# Fitting an antibody to a charged helical surface on 4-coumarate--CoA ligase

How do you grip a surface where acids, bases and small hydrophobic residues sit side by side? This largely helical site on 4-coumarate--CoA ligase poses that problem. A charge that suits one neighbor may repel the next, and any buried polar group needs a partner to replace the water it loses.

The target sequence: MVVISHVGAPAELEALLLTHPEIADAAVIPFPDREVGQYPMAYIVRKGGSRLSETGVMEFVAKRVAPYKRIRKVAFVSAIPKNPSGKILRKDLIKLATSKL

The starting binder, an antibody Fv: VH: EVQLQESGPSLVKPSQTLSLTCSVTGDSITQYGWSWIRKFPGNKLEYMGYIDPKGVAGYHPSLKSRISITRDTSKNQYYLQLNSVTTEDTATYYCASGARDVWGAGTTVTVSS VL: DIVLTQSPATLSVTPGDSVSLSCRASQSVSNNLHWYQQKSHESPRLLIKYASTLVSGIPSRFSGSGSGTDFTLSINSVETEDFGMYFCQQSFGNPETFGGGTKLEIK

All structures and binding outcomes here are computational predictions, and none has been measured. Numbering runs sequentially along each chain. Binder residues are marked VH or VL, and unmarked residues belong to the target.

At the start, VH meets the stretch from Lys63 to Pro67, while VL covers Thr55, Met58, Arg70 and Arg72. Salt bridges reach Glu12, Glu59, Lys63 and Arg70. Each variant is made from the best design so far and compared with it.

## VH Gly33Arg + Asp52Tyr

Computationally, the binder carrying VH Gly33Arg + Asp52Tyr binds far less well than the starting design. Before the change, VH Gly33 in CDR-H1 forms a backbone-to-backbone hydrogen bond with Lys63, and VH Asp52 in CDR-H2 just brushes Ala66. The variant has no reliable pose. Added bulk, or a positive charge near Lys63, could be responsible, but the replacements cannot be judged separately.

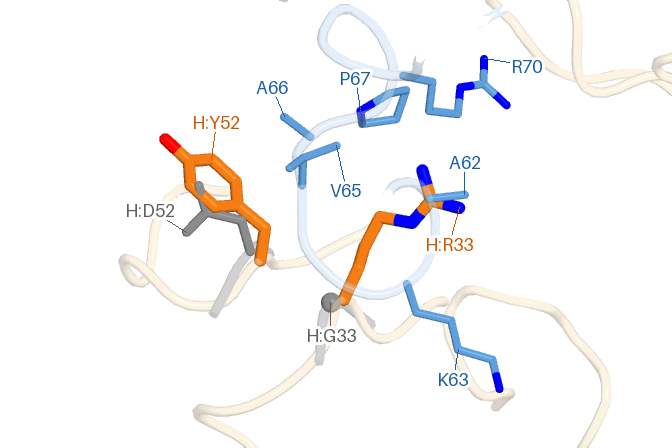
VH Gly33Arg + Asp52Tyr near the target's Lys63, Val65 and Ala66, with old side chains in gray, new ones in orange and target residues in blue. In every panel, a dashed line is a polar contact in that particular model; a bond that most other predictions lack is treated as absent in the text.

## VH Tyr32Trp + Gly33Trp

The predicted consequence of VH Tyr32Trp + Gly33Trp is greatly weakened binding. VH Tyr32 normally lies against Lys63 and Arg64, next to the backbone bond from VH Gly33. With adjacent tryptophans, the complex cannot be modelled with confidence. The large rings may crowd a loop that approaches the helix closely, though either alone might behave differently.

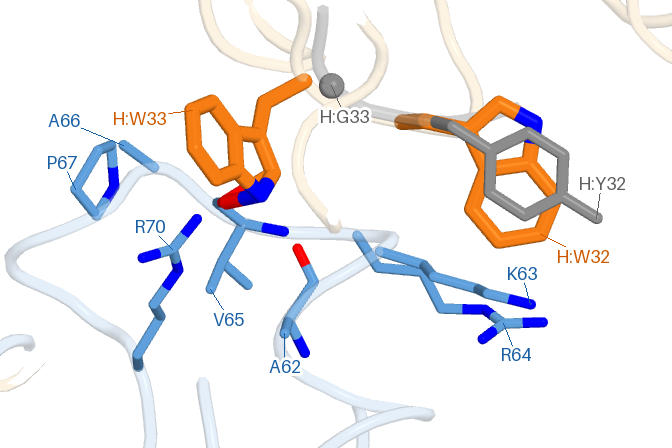
VH Tyr32Trp + Gly33Trp beside the target's Lys63, Arg64 and Val65.

## VH Lys54Leu + VL Asn31Ser

After VH Lys54Leu + VL Asn31Ser, the binder is expected to bind much more loosely. VH Lys54 makes a salt bridge to Glu12, whereas VL Asn31 only grazes Glu54 and Met58. No dependable pose emerges. Leucine cannot pair with a carboxylate, which makes the VH replacement the natural suspect, although it is not tested alone.

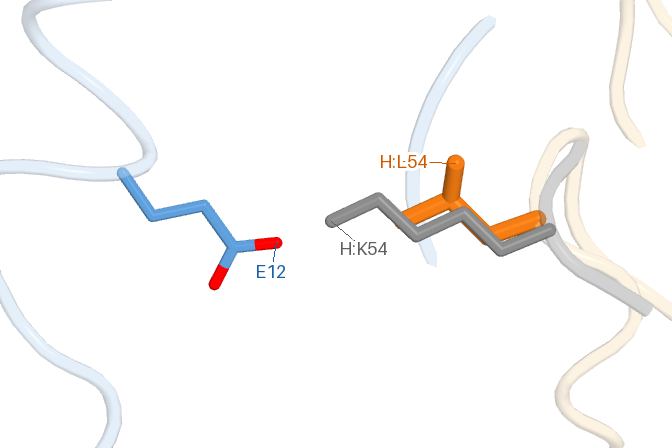
VH Lys54Leu near the target's Glu12, with the variant laid onto the earlier design's pose.

## VH Tyr50Phe + VL Asn32Thr

Predicted binding after VH Tyr50Phe + VL Asn32Thr is on par with that of the starting design, which stays in place. VH Phe50 keeps the tyrosine's packing on Ala66 and Pro67 and also reaches Val65, suggesting that this nonpolar patch mainly needs the ring. VL Thr32 gives up the asparagine's hydrogen bond to the Arg72 backbone and lightly touches Met58. Both replacements may be harmless, or a gain may offset a loss.

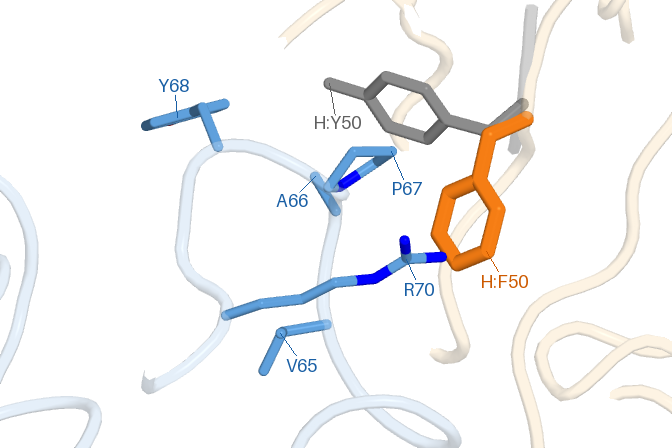
VH Tyr50Phe beside the target's Val65, Ala66 and Pro67.

## VH Gln31Lys

The VH Gln31Lys variant's modelled grip on the target is far looser than before. VH Gln31 makes only glancing contact with Arg64, yet the lysine version has no trustworthy pose. Charge repulsion is conceivable, but so faint a contact does not explain so large a drop.

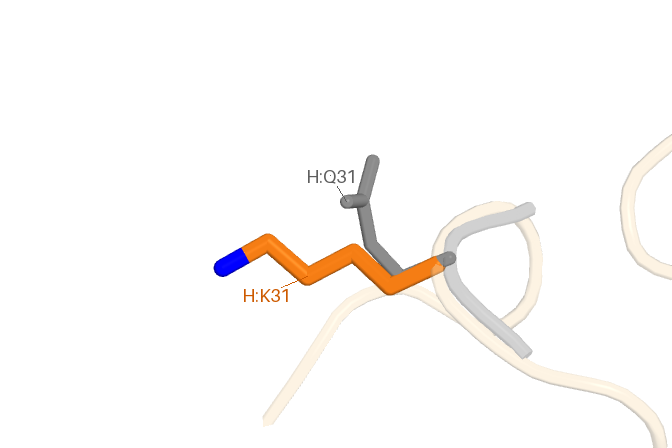
VH Gln31Lys, with no target residue close enough to be drawn.

## VL Asn94Pro

Assuming the binder acquires VL Asn94Pro, the complex is expected to be about as stable as before. This CDR-L3 position trades light contact with Pro67 and Tyr68 for equally light contact with Val2 and Arg72.

Elsewhere, VH Asp52 settles onto Ala66 and the VH Gly98 backbone hydrogen-bonds to Arg70. Meanwhile, Arg70 loses its hydrogen bond from the VL Ser91 backbone and its packing against VL Glu96. These shifts seem to cancel, and the proline is not kept.

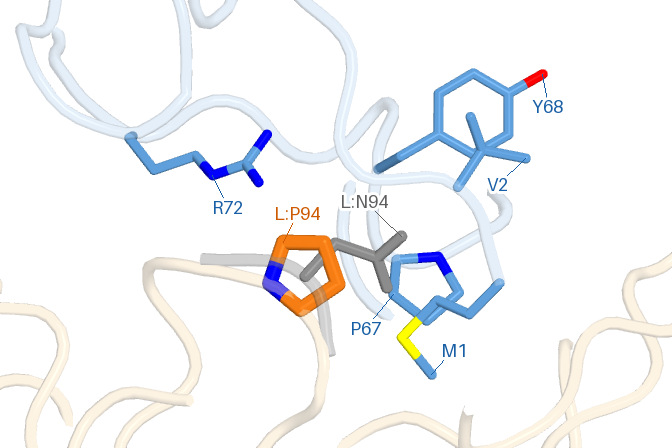
VL Asn94Pro with the target's Val2, Pro67, Tyr68 and Arg72.

## VL Asn32His + Asn94Asp

With VL Asn32His + Asn94Asp, computed binding compares very poorly with the starting design. The asparagines supply the hydrogen bond to the Arg72 backbone and the light touch on Pro67 and Tyr68, respectively, and the variant has no convincing pose. Losing that bond seems an insufficient explanation, since the VL Thr32 variant loses it too. The histidine's bulk or the aspartate's charge may matter more.

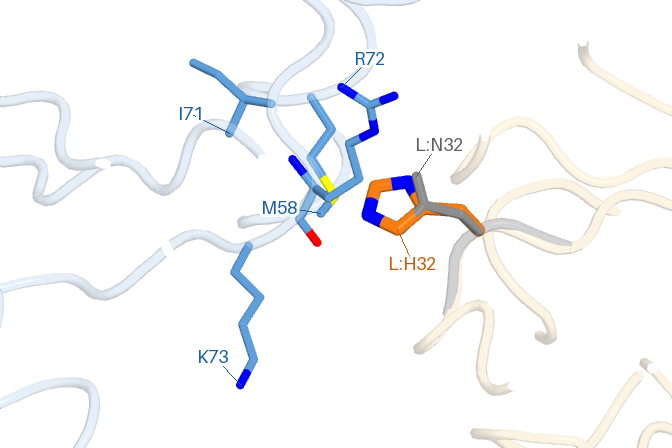
VL Asn32His near the target's Met58 and Arg72, with the variant laid onto the earlier design's pose.

## VL Asn32Phe + Glu96Leu

VL Asn32Phe + Glu96Leu is predicted to weaken binding severely. VL Glu96 ordinarily packs against Arg70 and forms a salt bridge with it, while VL Asn32 holds the Arg72 backbone. Neither new side chain can make those polar interactions, and the model finds no secure placement. An unpaired Arg70 is a plausible cause, as is a ring at VL position 32, a feature shared with the histidine variant.

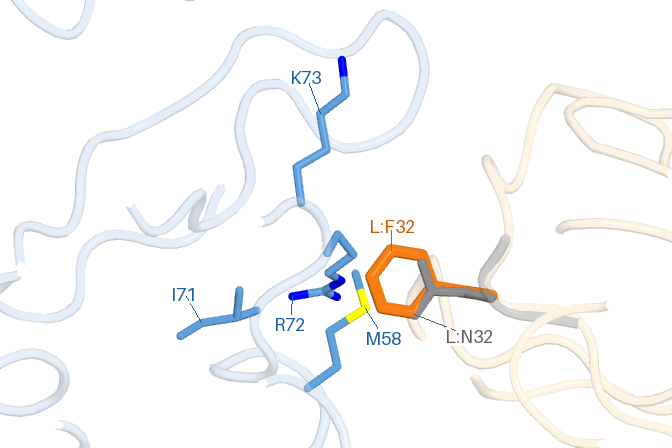
VL Asn32Phe near the target's Met58 and Arg72, with the variant laid onto the earlier design's pose.

## VH Asp101Gly

After VH Asp101Gly, binding is expected to be much looser. VH Asp101 in CDR-H3 has mixed surroundings, forming a salt bridge with Lys63 while sitting near the like-charged Glu59. Glycine removes both the attraction and the repulsion, and the pose becomes uncertain. The salt bridge probably outweighs the unfavorable neighbor, though glycine may also make the loop too flexible. The starting design remains the best design so far.

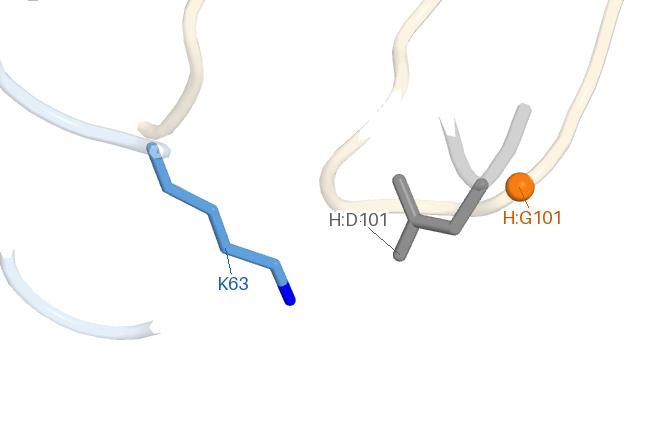
VH Asp101Gly near the target's Lys63, with the variant laid onto the earlier design's pose.

## VH Gln31Lys + Gly33Thr

Modelled binding after VH Gln31Lys + Gly33Thr is better than that of the starting design. VH Thr33 keeps the backbone bond to Lys63 and adds a hydrogen bond to the Val65 backbone, something glycine has no side chain to offer. VH Asp52 now packs on Ala66, while VH Lys31 only skims Lys63 and Arg64.

Because the lysine alone fares so badly, the threonine is the likelier source of the gain. Both replacements are carried forward in the new best design so far.

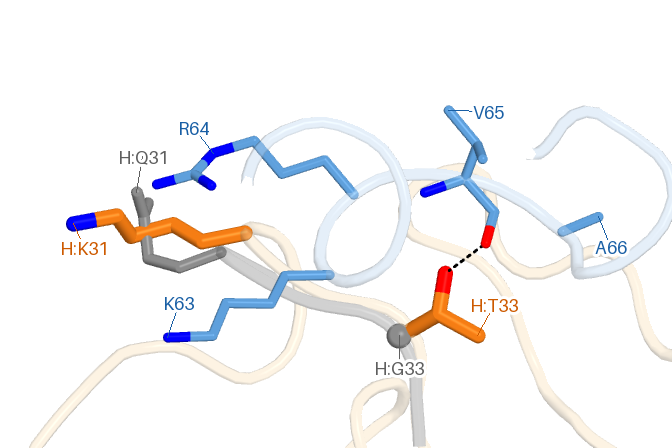
VH Gln31Lys + Gly33Thr beside the target's Lys63, Arg64, Val65 and Ala66.

## VH Arg100Phe

With VH Arg100Phe, the predicted grip on the target is tighter than before. VH Arg100 places a positive charge close to Arg70, whereas the phenylalanine makes no consistent contact with the target. The benefit therefore seems to come from removing repulsion, which can improve an interface without adding a contact. This variant becomes the best design so far.

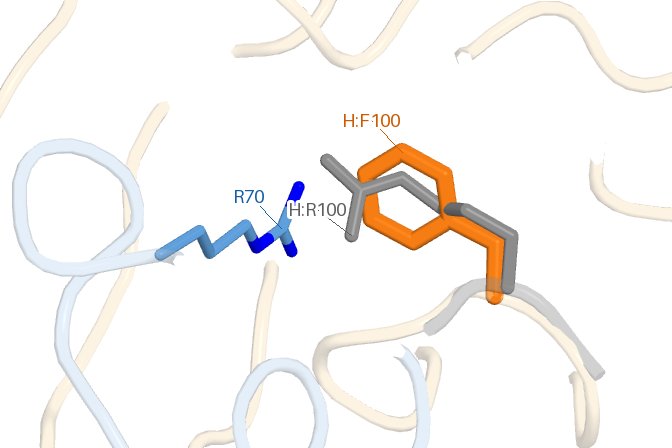
VH Arg100Phe near the target's Arg70.

## VH Thr33His

If the binder acquires VH Thr33His, the modelled complex is about as stable as before. In the best design so far, VH Thr33 packs on Val65 as well as hydrogen-bonding to the Lys63 and Val65 backbone. Histidine preserves all this, bonds to the Ala62 backbone and packs on Pro67, while VL Ser91 gains contact with Arg70.

The extra contacts bring no clear advantage, perhaps because burying a polar ring has its own cost. Threonine stays, but the position evidently has room for a modest ring.

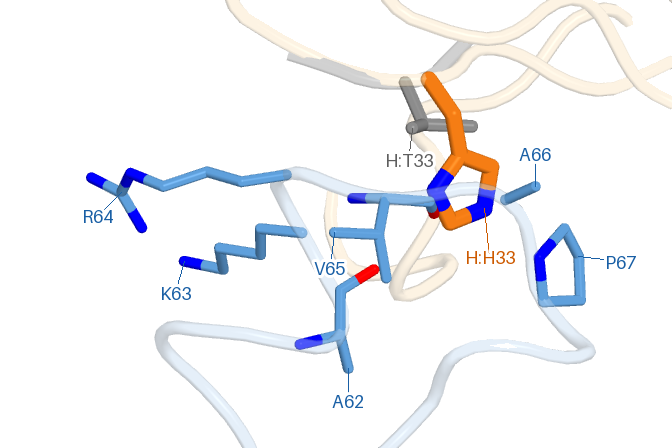
VH Thr33His beside the target's Ala62, Lys63, Val65 and Pro67.

## VH Lys31Gln

Computationally, the binder carrying VH Lys31Gln binds comparably to the best design so far. Lysine and the original glutamine both merely brush Arg64. The lysine is retained but appears dispensable, which supports crediting VH Thr33 for the earlier gain. The contacts do not show why lysine is so damaging in the starting design and neutral here.

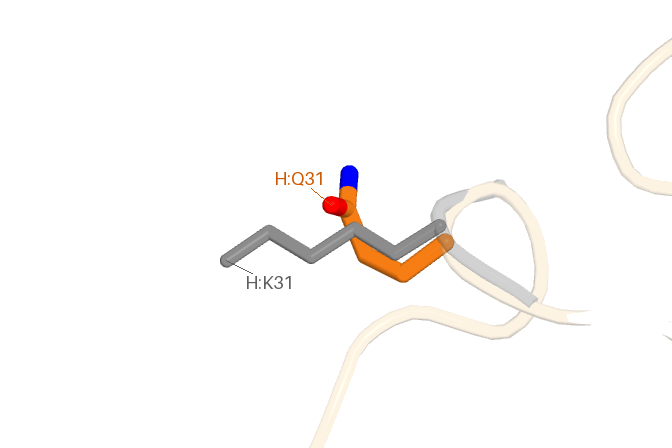
VH Lys31Gln, with no target residue near enough to be drawn.

## VH Tyr32Phe

The expected consequence of VH Tyr32Phe is preserved binding. Phenylalanine rests on Lys63 and Arg64 just as tyrosine does. The useful feature is probably the flat ring, which can lie along the hydrocarbon portions of these long side chains without needing a hydroxyl. Tyrosine stays.

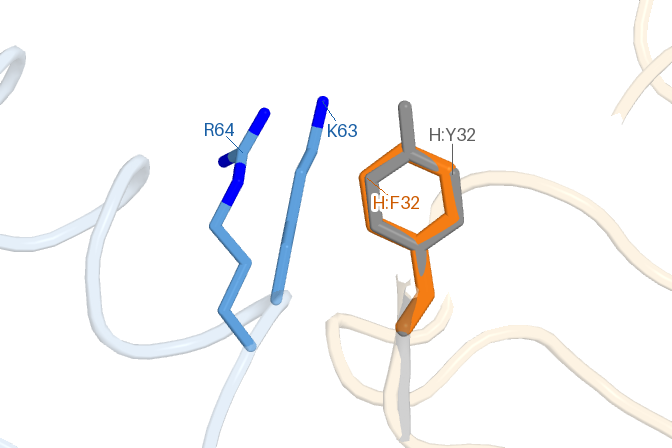
VH Tyr32Phe against the target's Lys63 and Arg64.

## VH Pro53Asp

After VH Pro53Asp, the binder is predicted to bind more loosely. VH Pro53 packs against Arg64, but the aspartate hardly reaches it and forms no salt bridge. VH Ala99 also loses its packing on Lys63. Proline's nonpolar ring, and perhaps its hold on the shape of CDR-H2, seems worth more here than an opposite charge, so it remains.

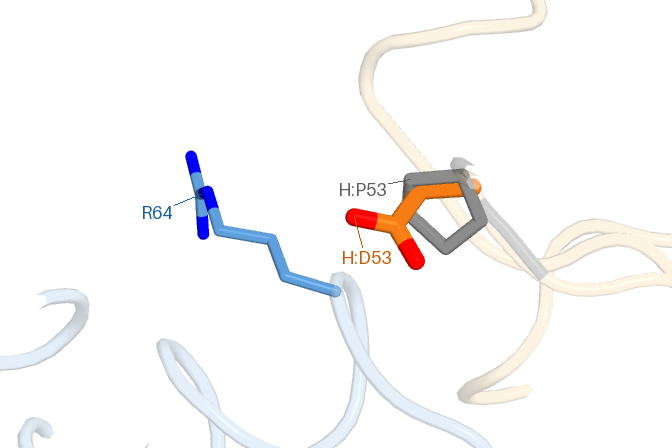
VH Pro53Asp near the target's Arg64.

## VH Thr33Ile

Computed binding after VH Thr33Ile matches that of the best design so far. Isoleucine keeps the backbone bond to Lys63 but gives up threonine's hydrogen bond and packing at Val65, resting on Lys63, Ala66 and Pro67 instead. Nonpolar contact can apparently substitute for the polar one. Threonine is retained.

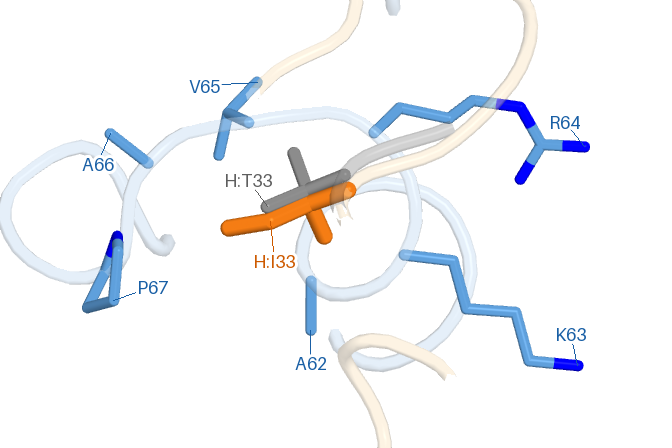
VH Thr33Ile beside the target's Lys63, Val65, Ala66 and Pro67.

## The final design

The best design overall carries VH Gln31Lys + Gly33Thr + Arg100Phe, with VL unchanged. It is predicted to bind far better than the starting design, and its interface is modelled with confidence.

Its sequence: VH: EVQLQESGPSLVKPSQTLSLTCSVTGDSITKYTWSWIRKFPGNKLEYMGYIDPKGVAGYHPSLKSRISITRDTSKNQYYLQLNSVTTEDTATYYCASGAFDVWGAGTTVTVSS VL: DIVLTQSPATLSVTPGDSVSLSCRASQSVSNNLHWYQQKSHESPRLLIKYASTLVSGIPSRFSGSGSGTDFTLSINSVETEDFGMYFCQQSFGNPETFGGGTKLEIK

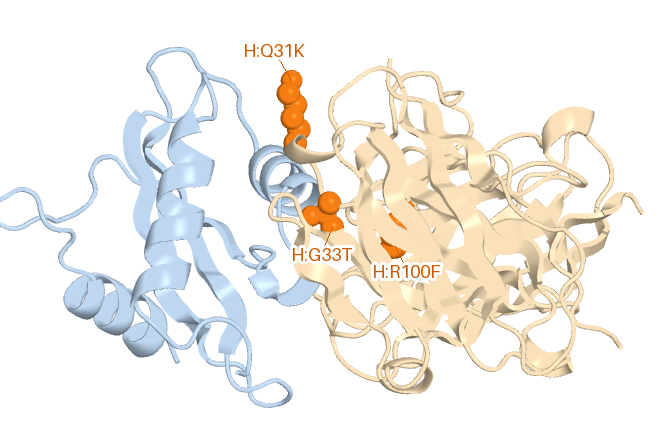
The whole final complex, with the target in pale blue, the binder in pale orange and side chains that differ from the start as orange spheres.

## What this target wants from a binder

The predictions favor a close fit along Lys63 to Pro67. VH position 33 does well with threonine, histidine or isoleucine, each keeping the backbone bond to Lys63 while packing nearby. Tyrosine or phenylalanine suits VH position 32 and appears to suit VH position 50, while proline is preferred to aspartate at VH position 53.

They also favor matched charges. The clearest cases are keeping VH Asp101 opposite Lys63 and having an uncharged residue at VH position 100, near Arg70. VH Lys54 with Glu12 and VL Glu96 with Arg70 look worth preserving, though each is replaced only in a paired change. VL Lys49 on Glu59, VL Tyr50 on Thr55 and Met58, and VL Phe92 on Tyr39 and Arg72 also support the modelled interface but are never varied.

The predictions argue against removing salt bridges, placing arginine beside Arg70, or introducing lysine at VH position 31 on its own. More tentatively, since the evidence comes from paired replacements, they disfavor arginine or tryptophan at VH position 33 and rings at VL position 32.